Scientist: The target is acetolactate synthase from Opitutaceae, possibly a single domain of it: MAPALEPSHGHAAKAVLELRVRNHPGTMSHITGLFARRAFNLEAIACAPVGDGATSAMLLLVANEPRLEQVVRQLERLYDVLSVRPRSDLTPEFFTRWIHDGGER

The starting minibinder is: GREEELRRMAEQFLDEADEFVREDGSSLKRRSYVLAILIRNGDTAIVYIYEWNPDTNSFELVGERVRPFDEEDLREIFVLILRRRD

The two are predicted to dock like this:
């Protein structure tokens, strides 16, 4: 294994994945089950219905570790997951900015 | 309203995810969780902020604010923080 990467403010240690999913019962359980079976930390979820509400955009804040590529491929194979792509433009701050008062970041 | 509906969805999700959070290799008890529900109103969103109360197993509203919101394809979002930094 190469030497540990040097994260900046911890952002490099985490990744954001964007999923498009069908809104069916069990979709959430299947997605979170993938992370649980692999003991892969899932730290935050943002979810929003899109269009007429039959699908949702979902953002997952996860650990940025070597197994992430496998997890992405496994997510793509779930019936109710339409697409998975990394969002390198987003950081953990995207998830926490809504809950802070603005006096701290 | 829709905010209440999203809150109930997040509570159900947290019940399911509690098992998954504990799969991080430790027998952790639940921590405080934070939920933000954003409802779009034009180019802003009303943000309802809840904190998880483990004594009652429910989210309690602790804040409400208005924020700029420029995600064009989204009308509402819930954001659930599964582990709170202390």
């Amino acid at each position: 294994m190469a030497p540990a990467l040097e994260p900046s403010h911890g952002h490099a240690a985490k990744a954001v994945l964007e999923l498009r999913v069908r809104n069916h019962p069990g979709t959430m359980s299947h997605i979170t089950g993938l992370f649980a079976r692999r003991a892969f930390n899932l730290e935050a979820i943002a979810c929003a219905p899109v269009g007429d509400g039959a699908t949702s955009a979902m953002l997952l804040l996860v650990a940025n570790e070597p197994r992430l590529e496998q997890v992405v491929r496994q997510l793509e194979r779930l019936y109710d997951v339409l697409s998975v792509r990394p969002r390198s433009d987003l950081t953990p701050e995207f998830f926490t900015r809504w809950i802070h008062d603005g006096g701290e970041r | 309203g829709r905010e209440e509906e999203l809150r109930r969805m997040a509570e159900q999700f947290l019940d399911e995810a509690d098992e998954f959070v504990r799969e991080d290799g430790s027998s952790l008890k639940r921590r405080s969780y934070v939920l933000a529900i954003l409802i779009r109103n034009g180019d802003t969103a009303i943000v309802y902020i809840y904190e998880w109360n483990p004594d009652t197993n429910s989210f309690e509203l602790v804040g409400e604010r208005v924020r700029p919101f420029d995600e064009e394809d989204l009308r509402e979002i819930f954001v659930l923080i599964l582990r709170r930094r202390d």

Colleague: Every structure and binding outcome here is computed by a model rather than measured.

Scientist: The first candidate changes the binder's isoleucine 77 to threonine and arginine 83 to asparagine. What happens?

Colleague: It roughly ties with the starting design in the prediction, so the parent stays. Both sit on the binder's fourth strand, which pairs with a target strand. Ile77 rests against the target's Ala48, while the smaller Thr77 only grazes it. Position 83 just brushes the target's Glu43 either way.

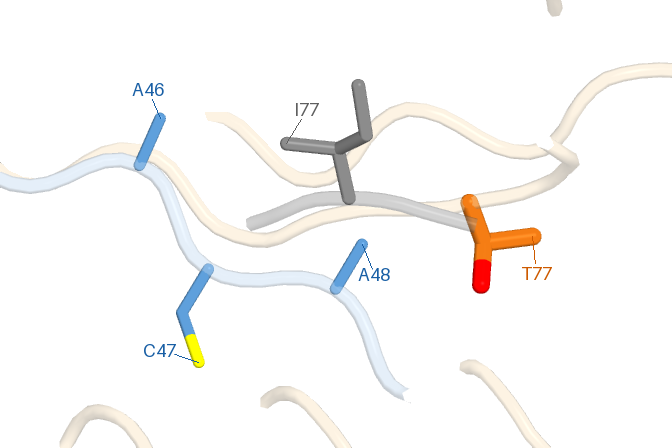
Isoleucine 77 to threonine near the target's Ala46, Cys47 and Ala48, with the old side chain gray, the new one orange and target residues blue. Here and below, any dashes link polar atoms that lie close in one sampled model; the discussion ignores those that don't recur across predictions.

Scientist: What about arginine 31 to phenylalanine with phenylalanine 78 to threonine?

Colleague: Predicted affinity increases, and this becomes the parent. Thr78 gives up the ring's packing against the target's Cys47 but keeps the backbone hydrogen bond to it. Threonine suits strands, which may help. Position 31, on the first strand, has no stable target contact before or after, and neither change can be credited alone.

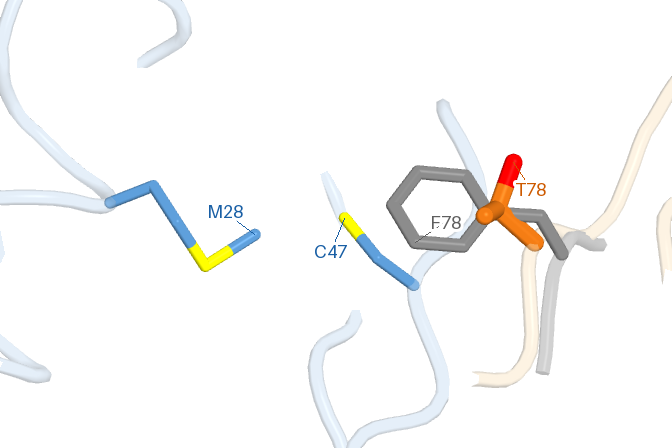
Phenylalanine 78 to threonine beside the target's Met28 and Cys47.

Scientist: And phenylalanine 13 to asparagine, glutamate 76 to tyrosine and leucine 80 to aspartate?

Colleague: That comes out far behind in the prediction, with no reliable binding arrangement. In the parent, Phe13 on the first helix lies against the target's Met28, Thr32 and Ile45, Glu76 meets its Pro49, and Leu80 pairs with the backbone of its Ile45. Replacing two hydrophobic residues with polar ones could be costly, but the three effects are inseparable.

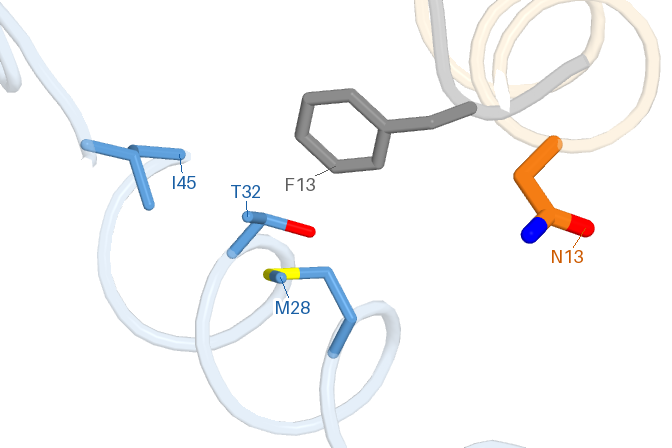
Phenylalanine 13 to asparagine, overlaid on the parent's pose, with the target's Met28, Thr32 and Ile45.

Scientist: Suppose we change glutamate 76 to aspartate, leucine 80 to tryptophan and leucine 82 to histidine.

Colleague: Predicted affinity decreases sharply, and the binder cannot be placed with confidence. All three lie on the pairing strand, where Leu80 and Leu82 make backbone hydrogen bonds to the target's Ile45 and Glu43. The new side chains may disturb how that strand sits.

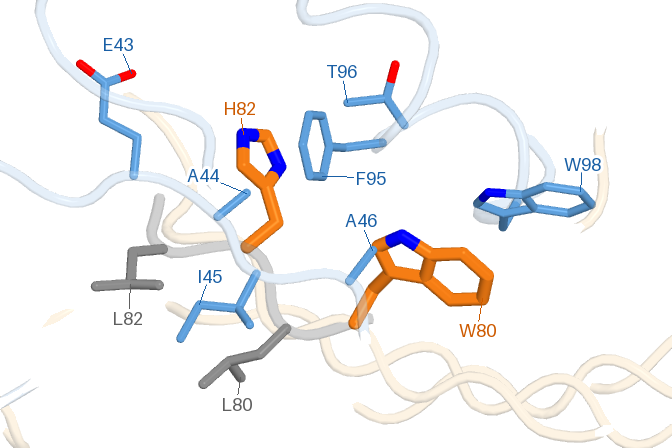
Leucine 80 to tryptophan and leucine 82 to histidine, overlaid on the parent's pose, near the target's Glu43, Ala44 and Ile45.

Scientist: How does valine 34 to threonine fare?

Colleague: It is superior by the score and is carried forward. This first-strand position contacts the target's Ile99 with either residue, since threonine keeps valine's branched shape while adding a hydroxyl. Elsewhere the binder's Arg67 settles against the target's Trp98, while two other contacts fade, so the cause of the gain is unclear.

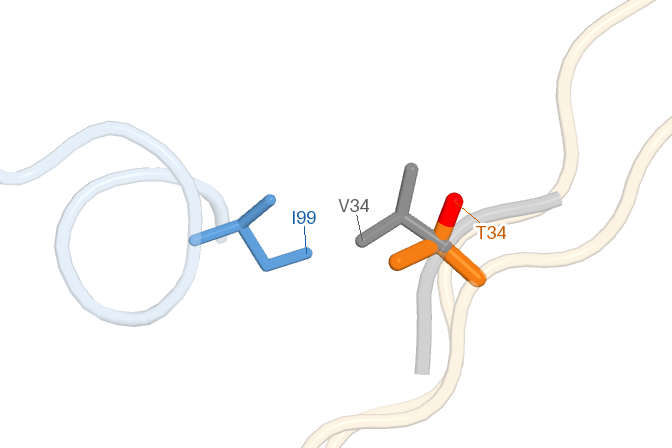
Valine 34 to threonine next to the target's Ile99.

Scientist: Next, proline 68 to tryptophan and valine 79 to leucine?

Colleague: The pair falls far behind the parent in the prediction. Val79 nestles against the target's Ala46 and Phe95. Leu79 loses both contacts and makes a backbone hydrogen bond to its Cys47 instead. Trp68, on the third strand, merely skims the target's Trp98, where proline had no stable contact. Valine's compact shape may fit better, though removing proline could also matter.

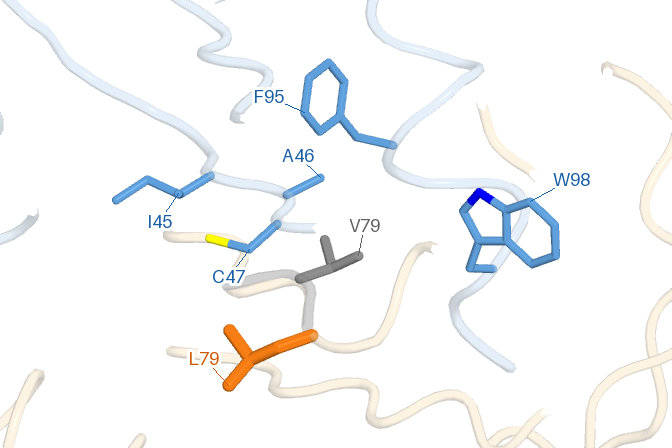
Valine 79 to leucine among the target's Ala46, Cys47 and Phe95.

Scientist: What of serine 32 to aspartate, isoleucine 81 to leucine and arginine 83 to glutamate?

Colleague: It is far inferior by the score, with no dependable pose. Of the three original residues, only Ile81 steadily touches the target, at Phe95, Thr96 and Ile99. The two added negative charges might hurt too, particularly with the target's Glu43 near the binder's position 83.

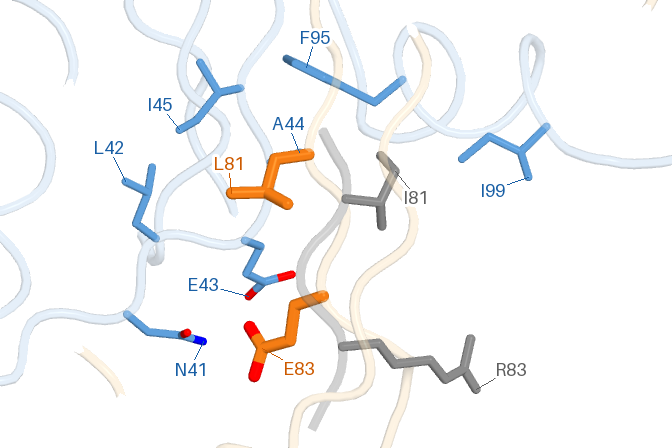
Isoleucine 81 to leucine and arginine 83 to glutamate, with the target's Glu43, Phe95 and Ile99.

Scientist: And serine 27 to phenylalanine?

Colleague: Predicted affinity is essentially unchanged, and the parent stays. Neither residue at this first-helix position makes a lasting target contact, so the ring seems to have nothing to bind.

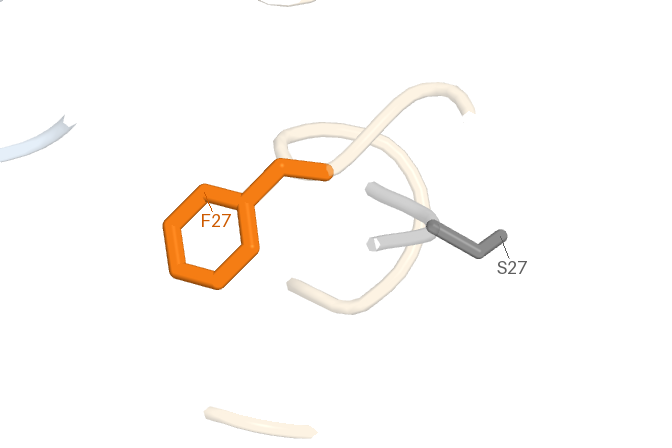
Serine 27 to phenylalanine, with no target residue close enough to draw.

Scientist: What if arginine 65 and proline 68 both change to lysine?

Colleague: Predicted affinity decreases steeply. On the third strand, Arg65 only brushes the target's Ile99, whereas Lys65 hydrogen-bonds to that residue's backbone and forms a salt bridge with the target's Asp101. Position 68 stays out of contact. These gains don't explain the drop. Proline 68 may support the binder's shape, but it is not changed alone.

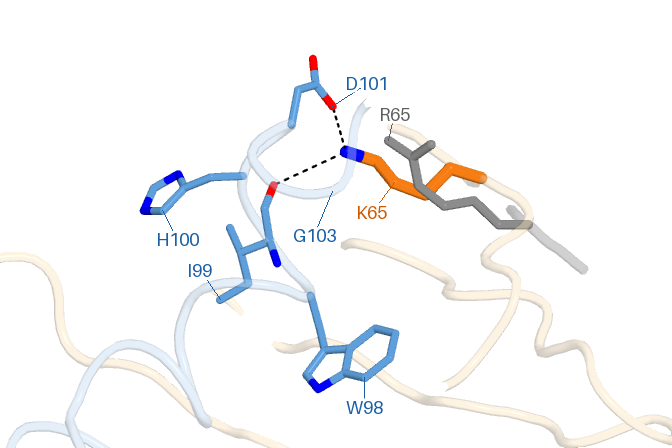
Arginine 65 to lysine near the target's Ile99, His100 and Asp101.

Scientist: How about leucine 74 to isoleucine?

Colleague: It lands far behind in the prediction. Leu74, in the loop before the pairing strand, lightly touches the target's Ala48, Pro49 and Val50. Ile74 lies against its Phe94 instead. Branching closer to the backbone may reshape the loop, even though the residue is similarly hydrophobic.

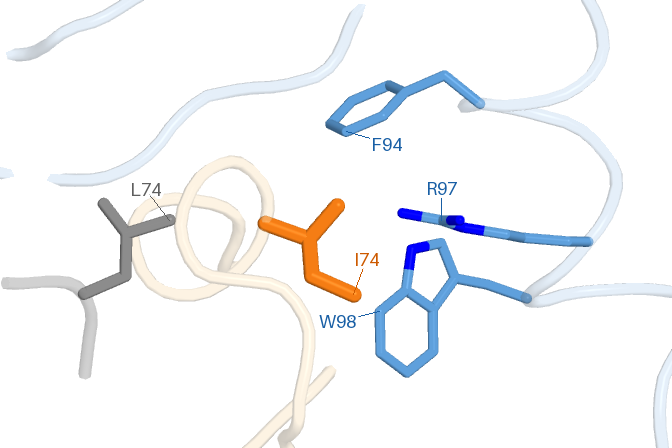
Leucine 74 to isoleucine, with the old binder overlaid on the new pose, near the target's Phe94, Arg97 and Trp98.

Scientist: Then threonine 78 to tyrosine with isoleucine 81 to leucine?

Colleague: This is inferior by the score. Tyr78 keeps the backbone bond and adds packing against the target's Met28 and Cys47, while Leu81 touches the same residues as isoleucine. Contacts don't account for the loss. Both changes remove branching next to the backbone, which strands tend to favor.

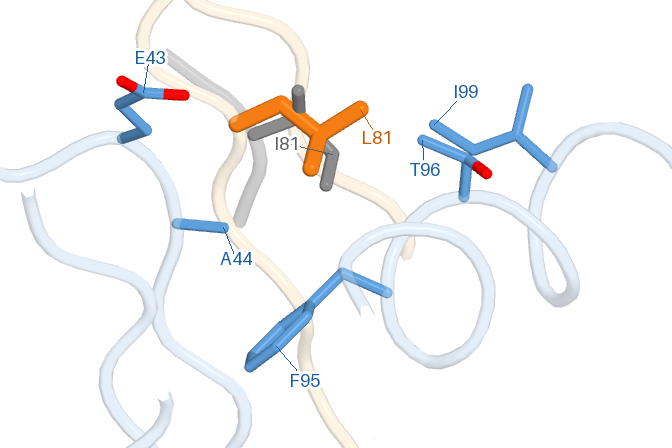
Isoleucine 81 to leucine facing the target's Phe95, Thr96 and Ile99.

Scientist: What does isoleucine 49 to methionine do?

Colleague: Predicted affinity decreases greatly. Both residues, on the binder's second strand, contact the target's Ile99, so no lost contact explains it. Flexible methionine may brace the sheet less well than isoleucine.

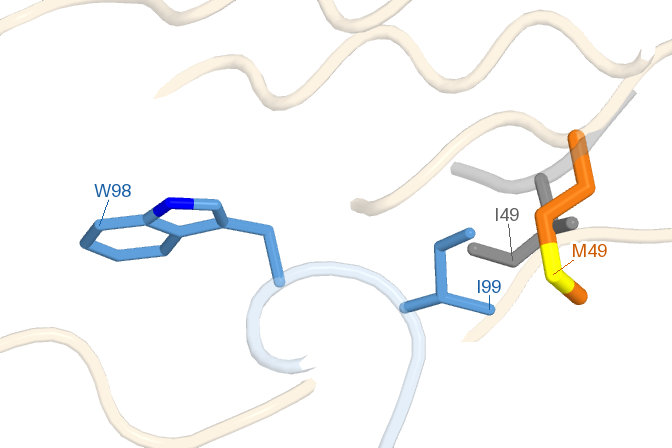
Isoleucine 49 to methionine beside the target's Trp98 and Ile99.

Scientist: And glutamate 16 to leucine, arginine 65 to threonine and glutamate 76 to aspartate?

Colleague: The candidate comes out far behind in the prediction. The binder shifts, losing the backbone bonds from Leu80 and Leu82 to the target's Ile45 and Glu43. The shorter Asp76 no longer reaches the target's Pro49, and Leu16 and Thr65 make only glancing contacts, as their predecessors do. Broken strand pairing is a likely cost, whichever change triggers it.

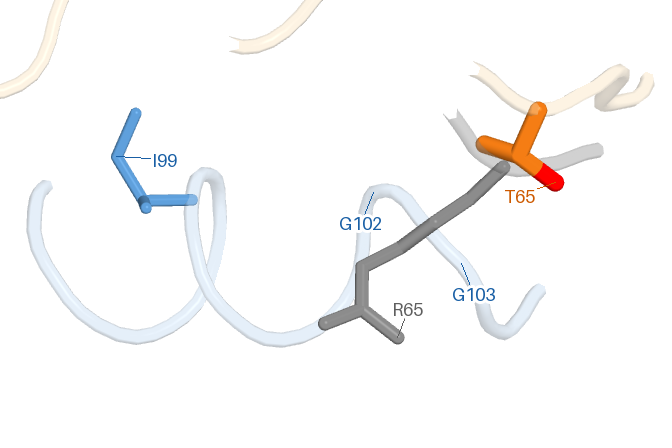
Arginine 65 to threonine with the target's Ile99, Gly102 and Gly103.

Scientist: Consider leucine 74 to histidine, valine 79 to isoleucine and leucine 80 to arginine.

Colleague: It is much inferior by the score, and no convincing complex emerges. The changes alter the loop, enlarge the side chain facing the target's Ala46 and Phe95, and put a charge on the pairing strand. Any could contribute.

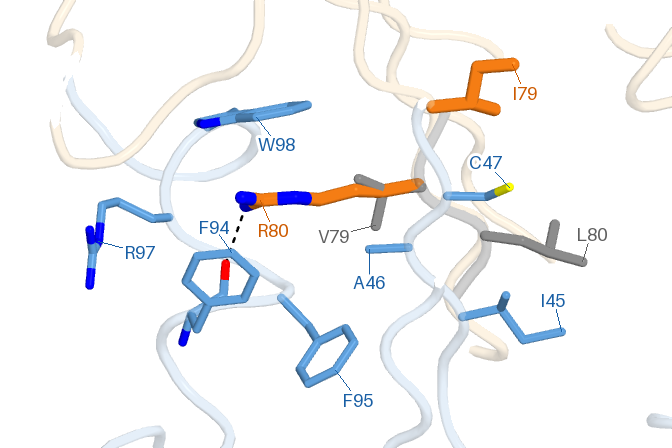
Valine 79 to isoleucine and leucine 80 to arginine near the target's Ile45, Ala46 and Phe95.

Scientist: What about glutamate 76 to tyrosine alone?

Colleague: There is a large decrease in predicted affinity. Tyr76 leaves the target's Pro49 for its Glu18, Ala57 and Leu59, and makes a backbone hydrogen bond to its Cys47. That suggests the start of the strand sits differently, and the added contacts don't compensate.

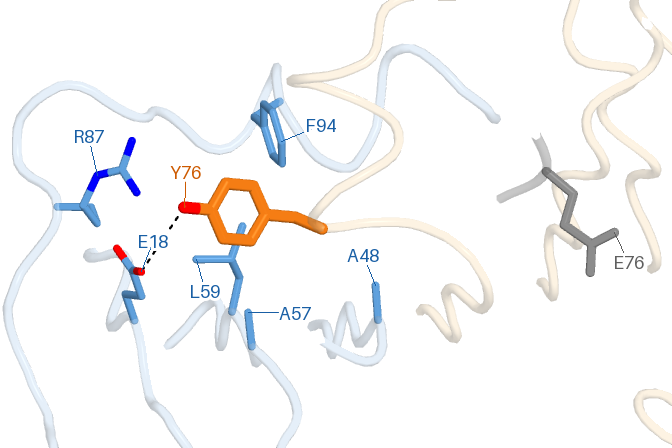
Glutamate 76 to tyrosine, with the old binder overlaid on the new pose, near the target's Glu18, Ala57 and Leu59.

Scientist: Next, alanine 17 to tyrosine, glycine 25 to arginine and isoleucine 77 to methionine?

Colleague: That comes out ahead in the prediction and becomes the parent. Tyr17 reaches from the first helix to the target's Thr32, where alanine has no stable contact. Met77 turns Ile77's light touches into packing against the target's Ala48, Phe94 and Trp98, plausibly because it can bend between the rings. Arg25 makes no steady contact, though it may stabilize the helix relative to glycine. The credit belongs to the set.

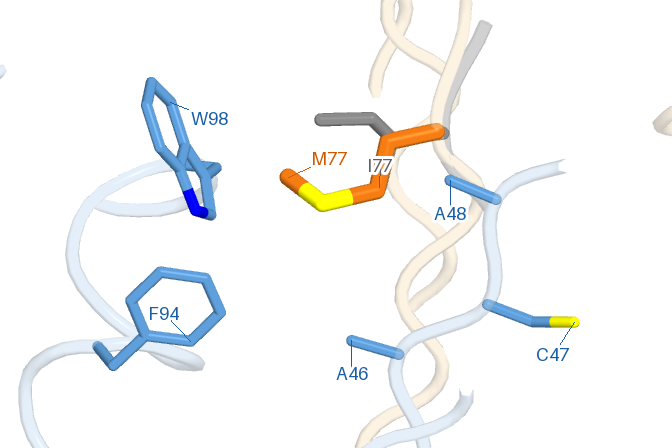
Isoleucine 77 to methionine among the target's Ala48, Phe94 and Trp98.

Scientist: And methionine 77 to tryptophan?

Colleague: Predicted affinity decreases heavily. Trp77 keeps the target's Ala48 and reaches its Pro49, but loses its Phe94 and Trp98. The binder shifts, and its first helix loses contacts with the target's Ser29, Thr32 and Ile45. The rigid ring is probably too bulky for methionine's niche.

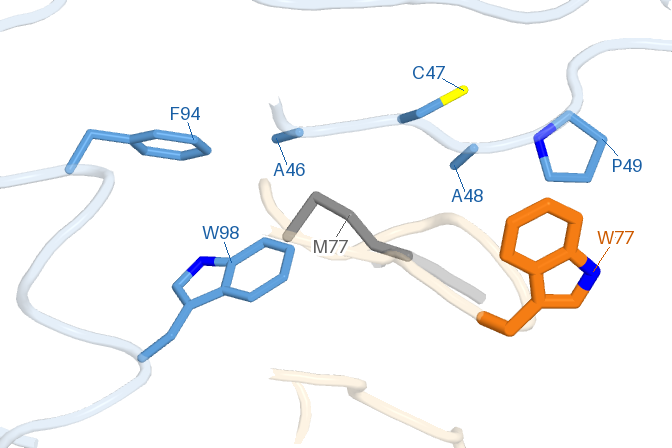
Methionine 77 to tryptophan with the target's Ala48, Pro49, Phe94 and Trp98.

Scientist: How does glutamate 76 to lysine do?

Colleague: By the score, it is far inferior. Lys76 loses the target's Pro49 and only grazes its Cys47 and Ala48, while the pose shifts and the same helix contacts disappear. Charge reversal may matter, but neutral tyrosine also fares poorly, so glutamate's combination of length and charge may be what fits.

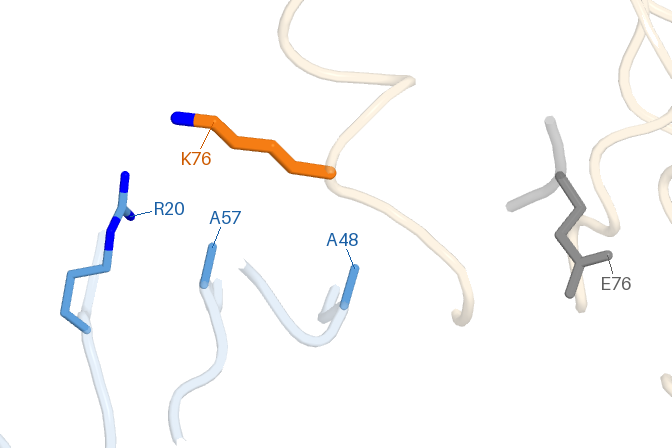
Glutamate 76 to lysine, with the old binder overlaid on the new pose, near the target's Arg20, Ala48 and Ala57.

Scientist: And aspartate 24 to asparagine?

Colleague: Predicted affinity increases, and the change is kept. Asp24 has no stable contact, and Asn24 only brushes the target's Ser29 and Thr32. However, the helix contacts rearrange: Phe13 lets go, Tyr17 gains the target's Met28, and Phe20 gains its Thr32. Removing the charge may let the helix settle differently.

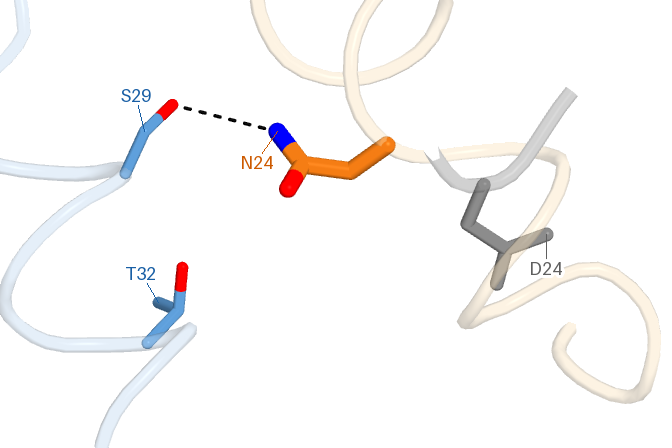
Aspartate 24 to asparagine, with the old binder overlaid on the new pose, near the target's Ser29 and Thr32.

Scientist: Which design is best overall?

Colleague: That last one, which is far ahead of the start in the prediction and has a confidently modelled interface. It carries Tyr17, Asn24, Arg25, Phe31, Thr34, Met77 and Thr78: GREEELRRMAEQFLDEYDEFVRENRSSLKRFSYTLAILIRNGDTAIVYIYEWNPDTNSFELVGERVRPFDEEDLREMTVLILRRRD

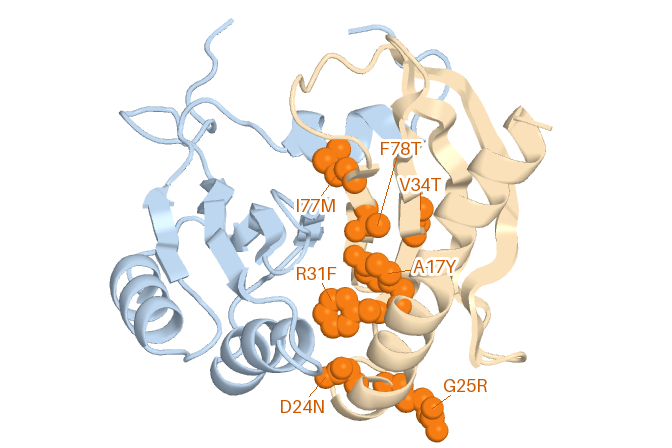
The final complex, with the target pale blue, the binder pale orange and side chains that differ from the start as orange spheres.

Scientist: So what does this target want from a binder?

Colleague: The predictions favor a strand whose positions 78, 80 and 82 pair with the backbone of the target's Cys47, Ile45 and Glu43. Along it, they favor glutamate at 76, flexible methionine at 77, and branched Thr78, Val79 and Ile81, though the evidence for 77 to 81 comes mostly from combined changes.

The binder's Met77, Val79 and Ile81 cover the target's hydrophobic patch of Phe94, Phe95, Trp98 and Ile99, helped by Thr34, Leu38, Val47 and Phe69. Arg65 and Arg67 add polar contacts with the target's Ile99, His100 and Asp101. On the binder's helix, aromatic Tyr17 and Phe20 cover the target's surface around Met28, with neutral asparagine preferred to aspartate at 24.

The predictions argue against tryptophan at 77, tyrosine or lysine at 76, and even mild swaps of Ile49 or Leu74. Every candidate replacing Leu80 or Pro68 also falls far behind, though always with other changes. Extra contacts alone are a poor guide, so the favored additions fill nearby space while keeping the strands paired.